# Sequence changes in a nanobody designed against HycH

The target is formate hydrogenlyase maturation protein HycH from Eggerthellaceae.

Target sequence: MGKKVVFYRLTAKFVDSAVDIPEEVSNIMYYTLSVGHHTGVADCLSPCLSCSMDTYCSIVSHIDSQEARYKLEGIMRFGEIQIDKVHVPALAKALKKELQSLYLRKTSKLYAAEITWLTQFLDLLEEVRTQTAMYMMGRLTDEQ

Starting nanobody, numbered sequentially: EVQLVESGGGLVQAGGSLRLSCVASGIILSLHGMAWYRQPPGNERDWVATIVHDLKIIADSVKGRFTVSRDNAKNTLYLQMNSLEPEDTATYYCWDINLKIWGQGTLVTVSS

Structure prediction before any mutation:
């Protein structure tokens, strides 16, 4: 059974546009989005990066930082994680170190999928750092 | 359509310098991870350098002699090659890590 890890780009649009999302649904929307059901609010997710579970586990197993590794292991432990600005410094530092290690040990050809994912995830972490109200949600899902 | 076009190659004497350029079209180069590879005559492509945001990684074989950079205003990736040796003779390629596409290459020949 193919499992994938998918990250979604979200914007925290609160308060200034109450007409857009009924207040009673806003908390349910975030929870419902994490389980992947098609409800009236579930289609707000914007997928931005995916990889196989094997690739994700390979990346996470080589992270040196306990803080960064623990955060990303949340996919395996809980099926979902949220990444916002507070998480970016530790994650970016750890994943840059892993990327550098893959190249300097001359393993970049063997780990081509991991390198592509790391490069793209670092781009997304920079978006979270710089774009007002942006965050990400990562989720374990079935391959379609 | 996305294209990567390398230039700046040529014949240079050992000890000399060259700067290679890779001009991108169809993408914003600064938003992508980029790399330089080289293919010596009769050999496989070897990794030379990678740039991802502020992270620059240079292969040990050319560390101290080569540097990688980019000019976001010109949408151009650079490889500065100093203290060139005959062993640096190769076709040099730029590579977009995100899209997995190659440029067409530029030939560098280093003579004794």
């Amino acid at each position: 059974m193919g499992k994938k890890v998918v990250f979604y780009r979200l914007t925290a649009k609160f308060v200034d546009s109450a007409v857009d999302i009924p207040e009673e649904v806003s908390n349910i929307m975030y929870y419902t989005l994490s389980v992947g059901h098609h409800t009236g609010v579930a289609d707000c997710l914007s997928p931005c990066l995916s990889c196989s579970m094997d690739t994700y586990c390979s990346i996470v197993s080589h992270i040196d930082s306990q803080e960064a590794r623990y955060k990303l292991e949340g996919i395996m432990r809980f099926g979902e994680i949220q990444i916002d600005k507070v998480h970016v410094p530790a994650l970016a530092k750890a994943l840059k170190k892993e990327l550098q290690s893959l190249y300097l040990r001359k393993t970049s050809k063997l780990y081509a999928a991991e390198i592509t994912w790391l490069t793209q995830f670092l781009d997304l972490l920079e978006e979270v750092r710089t774009q007002t109200a942006m965050y990400m949600m990562g989720r374990l899902t079935d391959e379609q | 359509e996305v294209q990567l076009v390398e230039s700046g190659g040529g014949l240079v004497q050992a000890g000399g310098s060259l700067r290679l350029s890779c001009v991108a079209s169809g993408i914003i180069l600064s938003l992508h991870g980029m790399a330089w590879y080289r293919q010596p005559p009769g050999n496989e492509r070897d990794w030379v350098a990678t740039i991802v945001h502020d992270l620059k990684i240079i292969a040990d074989s050319v560390k101290g002699r080569f540097t990688v950079s980019r000019d976001n205003a010109k949408n151009t990736l650079y490889l500065q090659m100093n203290s060139l040796e005959p062993e640096d003779t190769a076709t040099y390629y730029c590579w977009d890590i995100n899209l997995k596409i190659w440029g067409q290459g530029t030939l560098v020949t280093v003579s004794s």

All structures are computed, and the effect of each change is inferred from the predicted interface rather than measured.

## Asparagine 98 to serine and leucine 99 to glycine

This CDR3 double mutant is superior to the starting design by the score and becomes the template. Ser98 keeps the hydrogen bond to target Asp123 and replaces packing against target Gln120 with a backbone hydrogen bond. Binder Gly33 gains a backbone bond to Asp123, while Val52 and Lys100 lose packing against target Thr119 and Thr116, respectively. Neither residue at binder position 99 makes steady contact. The added hydrogen bonds may explain the gain, but this mutant cannot separate the two changes.

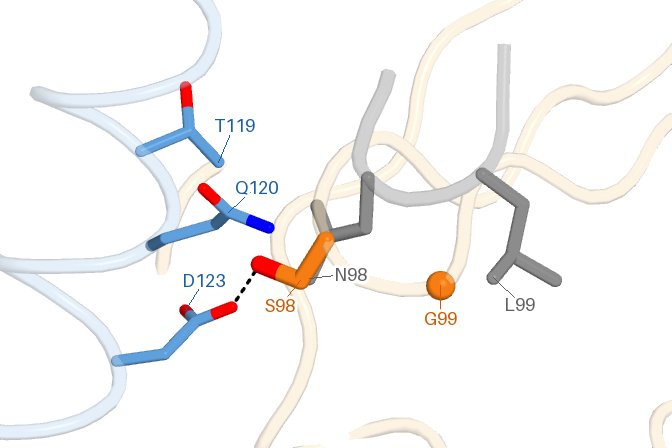
Asparagine 98 to serine and leucine 99 to glycine beside target Thr119, Gln120 and Asp123, with old side chains gray, new ones orange and target residues blue. Only one of the repeated predictions is pictured each time, with dashes for its possible hydrogen bonds; the text counts only contacts that most of the models share.

## Histidine 32 to proline and aspartate 54 to tyrosine

These changes, in CDR1 and CDR2, are predicted to destabilize the complex severely. The nanobody adopts a different pose, with position 32 grazing target Ser61 instead of Asp123. Tyr54 cannot replace the salt bridge from Asp54 to target Lys96 and finds no steady partner. Either the lost charge or proline's backbone constraint could be responsible.

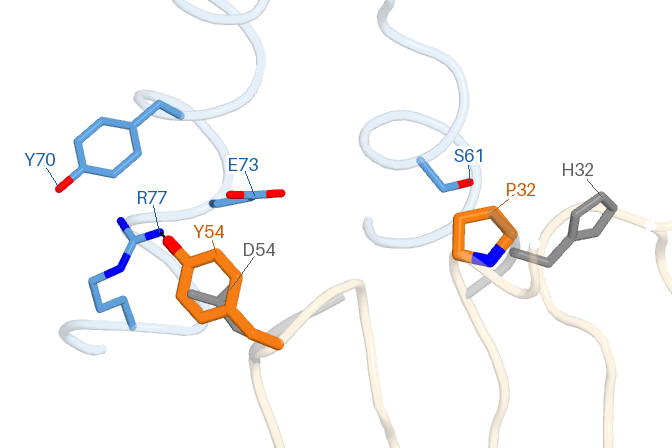
Histidine 32 to proline and aspartate 54 to tyrosine near target Ser61, Tyr70, Glu73 and Arg77, with the old binder overlaid on the new pose.

## Valine 52 to tyrosine and isoleucine 97 to serine

The mutant is far inferior by the score and cannot be placed reliably on the target. In the template, Val52 of CDR2 rests against target Leu122, and Ile97 of CDR3 against target Thr119. Tyrosine may crowd the first site, while serine offers little nonpolar surface to the second.

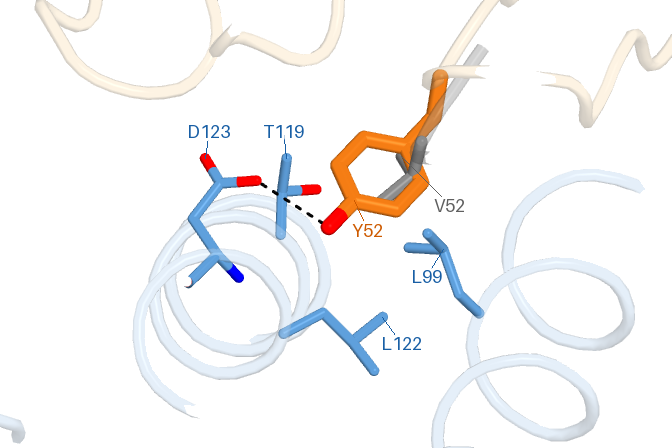
Valine 52 to tyrosine, with target Leu99, Thr119, Leu122 and Asp123.

## Glycine 33 to serine

This single CDR1 change is expected to reduce affinity sharply. Gly33 bonds to target Asp123 through its backbone, and Ser33 also hydrogen-bonds to that residue, so the contacts do not explain the loss. The position may lack room for a side chain.

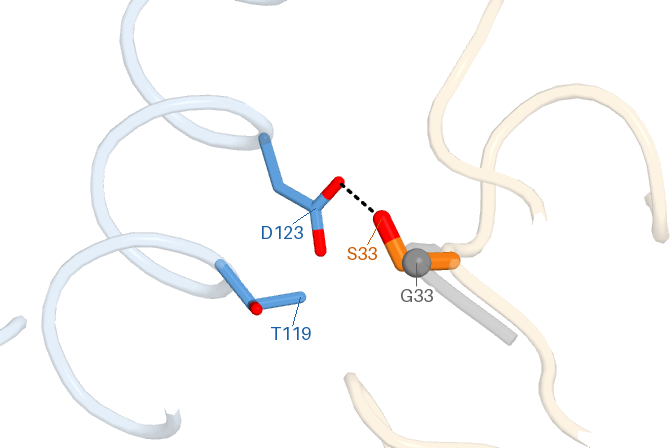
Glycine 33 to serine, with target Thr119 and Asp123.

## Isoleucine 57 to lysine and serine 98 to tyrosine

Together these changes are predicted to be highly damaging, and the binding orientation becomes uncertain. Ile57 of CDR2 lies against target Leu99, Gln100 and Tyr103, a largely nonpolar surface that probably suits a charge poorly. Tyrosine may also be too bulky to reproduce the hydrogen bonds of Ser98.

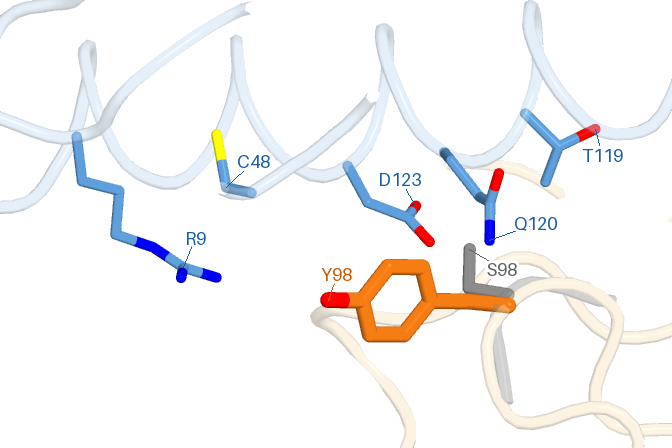
Serine 98 to tyrosine, overlaid on the template pose, with target Arg9, Cys48, Thr119, Gln120 and Asp123.

## Leucine 55 to phenylalanine and serine 98 to asparagine

By the score, this pair is inferior to the template. In CDR2, Leu55 contacts target Lys96 and Gln100, whereas Phe55 retains only Lys96. Asn98 merely brushes the target, losing both of serine's hydrogen bonds. The Gly33 bond, Val52 packing and Asp54 salt bridge also disappear, apparently outweighing a new contact between framework Trp47 and target Leu104.

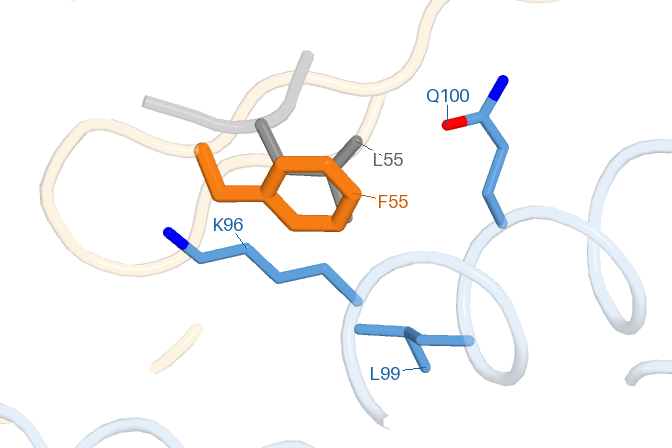
Leucine 55 to phenylalanine, with target Lys96, Leu99 and Gln100.

## Serine 98 to asparagine

Restoring asparagine alone is predicted to destabilize the complex. Asn98 still bonds to target Asp123, but packs against target Gln120 without the backbone hydrogen bond. Because binder Gly99 is retained, this comparison shows that serine itself is favored, perhaps because its shorter side chain allows a closer approach to the helix.

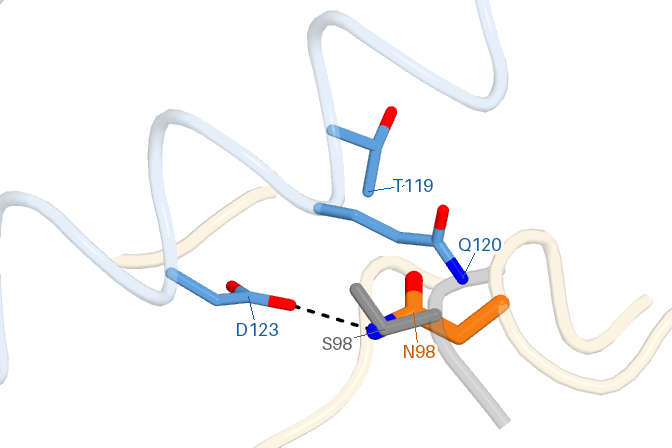
Serine 98 to asparagine, with target Thr119, Gln120 and Asp123.

## Leucine 31 to isoleucine and aspartate 54 to serine

A large reduction in affinity is expected for this mutant. Leu31 of CDR1 only skims target Asp123 and Glu126, and Ile31 has no steady contact. Neutral Ser54 cannot form the salt bridge to target Lys96. Binder Gly33 and Ser98 also lose their hydrogen bonds, so the disruption extends beyond the changed positions.

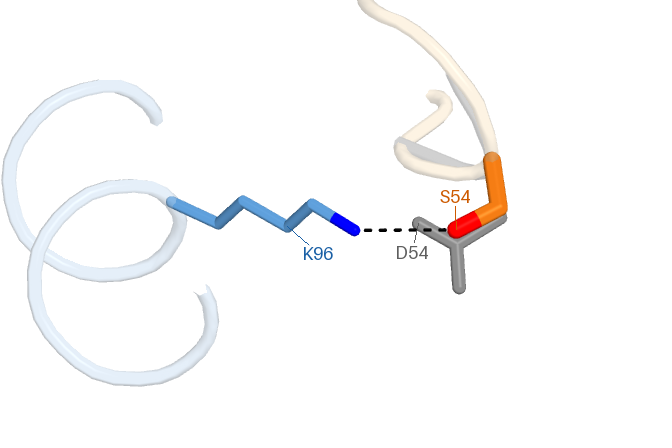
Aspartate 54 to serine, with target Lys96.

## Leucine 31 to tyrosine and leucine 55 to isoleucine

This combination is predicted to be very damaging and yields no dependable binding geometry. Tyrosine adds bulk where Leu31 lightly touches the target. Isoleucine branches nearer the backbone than leucine and may fit less well against target Lys96 and Gln100. The cause remains unresolved.

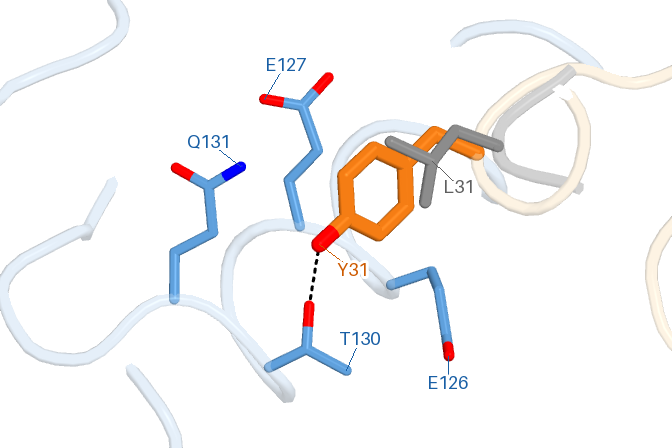
Leucine 31 to tyrosine, with target Glu126, Glu127, Thr130 and Gln131.

## Isoleucine 97 to valine

Shortening this CDR3 side chain is expected to enhance affinity, and the mutant becomes the template. Val97 preserves the packing against target Thr119, while binder Trp47 gains contact with target Leu104 and binder Lys100 regains target Thr116. Removing one carbon may let neighboring residues settle closer.

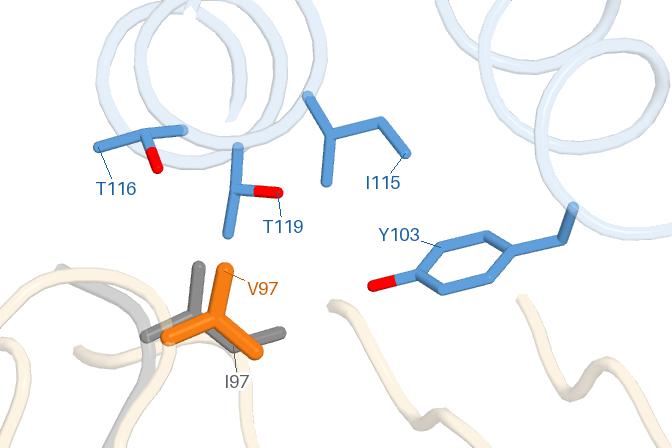
Isoleucine 97 to valine, with target Tyr103, Ile115, Thr116 and Thr119.

## Isoleucine 57 to valine

The same shortening in CDR2 is predicted to be tolerated, with essentially no change, and Ile57 is retained. Val57 keeps target Gln100 and Leu104 but no longer reaches target Leu99 or Tyr103, and binder Trp47 loses Leu104. These contacts appear individually dispensable.

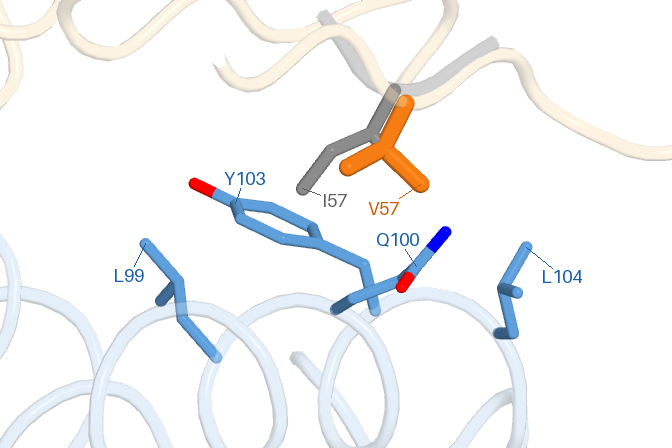
Isoleucine 57 to valine, with target Leu99, Gln100, Tyr103 and Leu104.

## Leucine 31 to asparagine and lysine 100 to glutamine

These changes are predicted to be advantageous, and both pass into the template. Asn31, like leucine, makes only marginal contact with target Asp123. In CDR3, binder Gln100 keeps lysine's packing against target Thr116 and adds a hydrogen bond, while Ile57 loses target Leu99. The pairing of an amide with threonine is a plausible source of the gain, although neither change is tested alone.

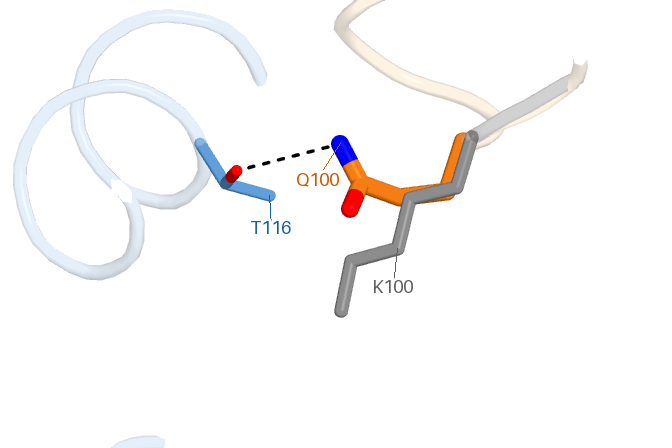
Lysine 100 to glutamine, with target Thr116.

## Asparagine 31 to phenylalanine and leucine 55 to aspartate

The score places this mutant far below the template. Phe31 remains peripheral, just reaching target Asp123. Asp55 keeps the packing against target Lys96 and forms a salt bridge with it, but binder Asp54 loses its own. The bridge is therefore only transferred, and the adjacent carboxylates may repel each other. A contribution from Phe31 cannot be excluded.

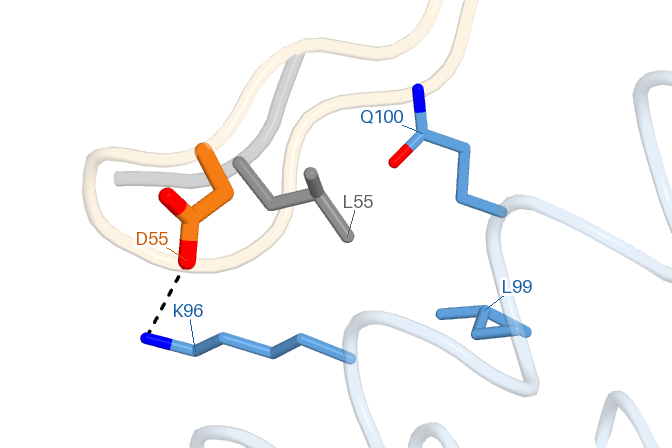
Leucine 55 to aspartate, with target Lys96, Leu99 and Gln100.

## Glycine 33 to asparagine

Asparagine here is predicted to destabilize the complex greatly, leaving its arrangement uncertain. In this template, Gly33 makes only faint contact with target Thr119 and Asp123. Taken with the serine mutant, the result suggests that glycine matters for its small size or backbone freedom.

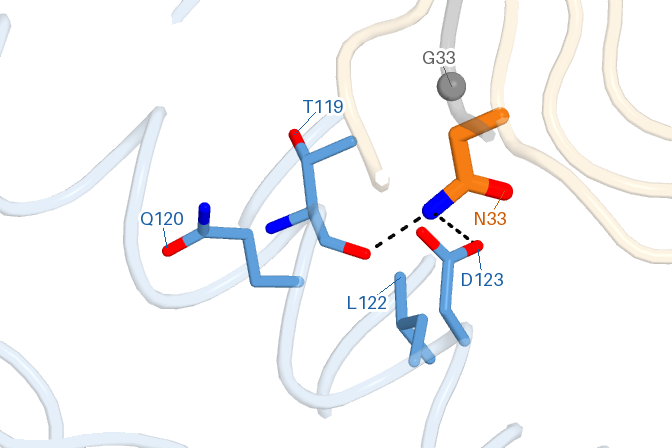
Glycine 33 to asparagine, with target Thr119, Gln120, Leu122 and Asp123.

## Serine 98 to arginine

This change is expected to reduce affinity. Arg98 keeps the backbone bond with target Gln120 and gains a salt bridge to target Glu127, but only packs against Asp123 and approaches the like-charged target Arg9. The lost hydrogen bond and the repulsion probably outweigh the new bridge and Ile57's recovered contact with target Leu99.

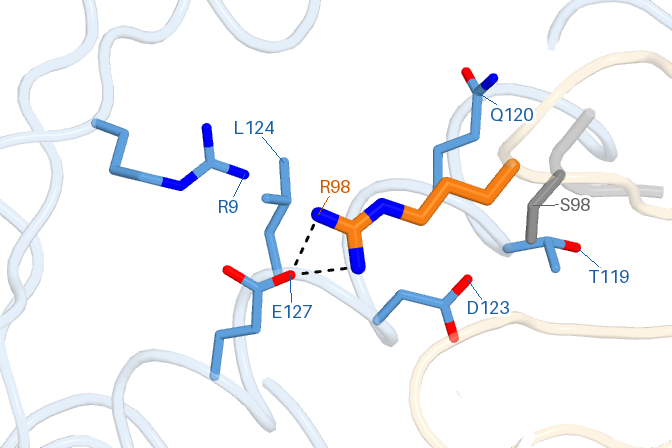
Serine 98 to arginine, with target Arg9, Thr119, Gln120, Asp123, Leu124 and Glu127.

## Serine 98 to alanine

Removing the hydroxyl gives a mutant that is inferior by the score. Ala98 packs against target Gln120 but makes neither of serine's hydrogen bonds. Binder Gln100 also loses target Thr116, although Ile57 regains target Leu99. Small size alone appears insufficient: of the residues tried, only serine makes both bonds.

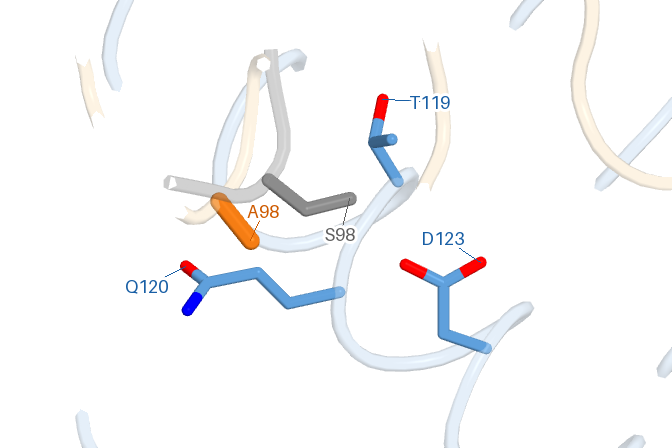
Serine 98 to alanine, with target Thr119, Gln120 and Asp123.

## Asparagine 31 to serine and valine 52 to serine

The two serines are expected to lower affinity substantially. The pose shifts: Ser31 has no steady contact, and Ser52 trades valine's packing against target Leu122 for a hydrogen bond to target Asp123. Binder His53 loses its Asp123 bond and its packing against target Glu126, and framework Glu44 loses its salt bridge to target Lys109. New packing by binder Tyr37, Leu55 and Ile57 apparently fails to compensate.

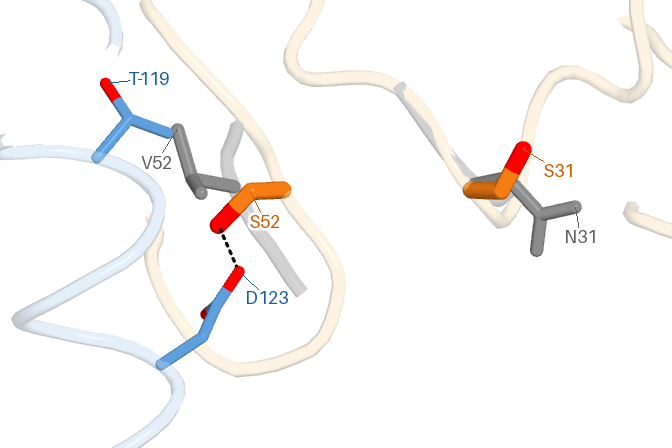
Asparagine 31 to serine and valine 52 to serine near target Thr119 and Asp123, with the old binder overlaid on the new pose.

## Threonine 50 to lysine and isoleucine 57 to glutamine

This CDR2 pair is predicted to be severely damaging, with no reliable placement of the nanobody. Thr50 packs against and hydrogen-bonds to target Tyr103, while Ile57 covers target Gln100, Tyr103 and Leu104. Longer, more polar side chains probably suit this patch poorly, though either change could dominate.

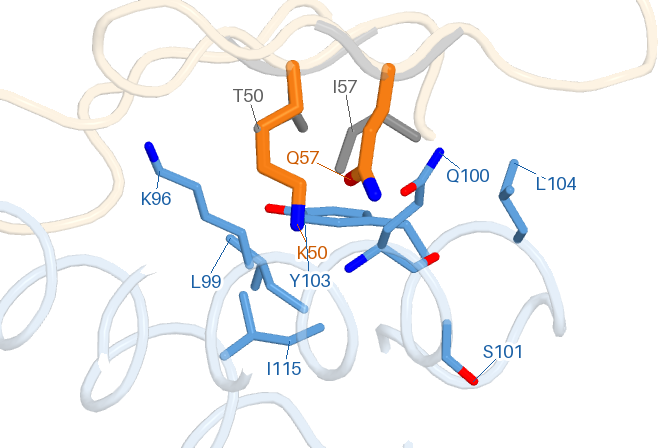
Threonine 50 to lysine and isoleucine 57 to glutamine, overlaid on the template pose, with target Lys96, Leu99, Gln100, Ser101, Tyr103, Leu104 and Ile115.

## Final design and interface preferences

The best design carries Asn31, Val97, Ser98, Gly99 and Gln100. It is far superior to the starting nanobody by the score, and its interface is predicted with confidence.

Final sequence: EVQLVESGGGLVQAGGSLRLSCVASGIILSNHGMAWYRQPPGNERDWVATIVHDLKIIADSVKGRFTVSRDNAKNTLYLQMNSLEPEDTATYYCWDVSGQIWGQGTLVTVSS

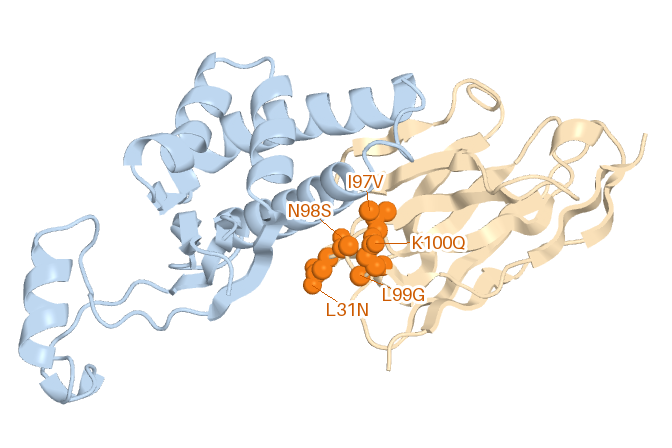
The final complex, with the target pale blue, the binder pale orange and side chains that differ from the start shown as orange spheres.

Along the target helix from Thr116 to Glu126, the predictions favor compact, well-matched side chains. Binder Ser98 bonds with target Gln120 and Asp123, His53 bonds to Asp123, and the binder's Gln100 amide pairs with Thr116. Small nonpolar residues, Val97 and Val52, cover target Thr119 and Leu122. Binder position 33 is best left as glycine.

On the other helix, the favored designs surround target Tyr103 with binder Trp47, Thr50 and an aliphatic residue at 57, either isoleucine or valine. Binder Asp54 and Glu44 supply negative charges for target Lys96 and Lys109, with Leu55 packing against Lys96.

The predictions disfavor serine or asparagine at binder position 33, and asparagine, arginine or alanine at 98. On the weaker evidence of double mutants, they also argue against removing the charge at 54, adding an acid at 55, placing lysine at 50, or introducing bulky or polar residues at 52 and 57.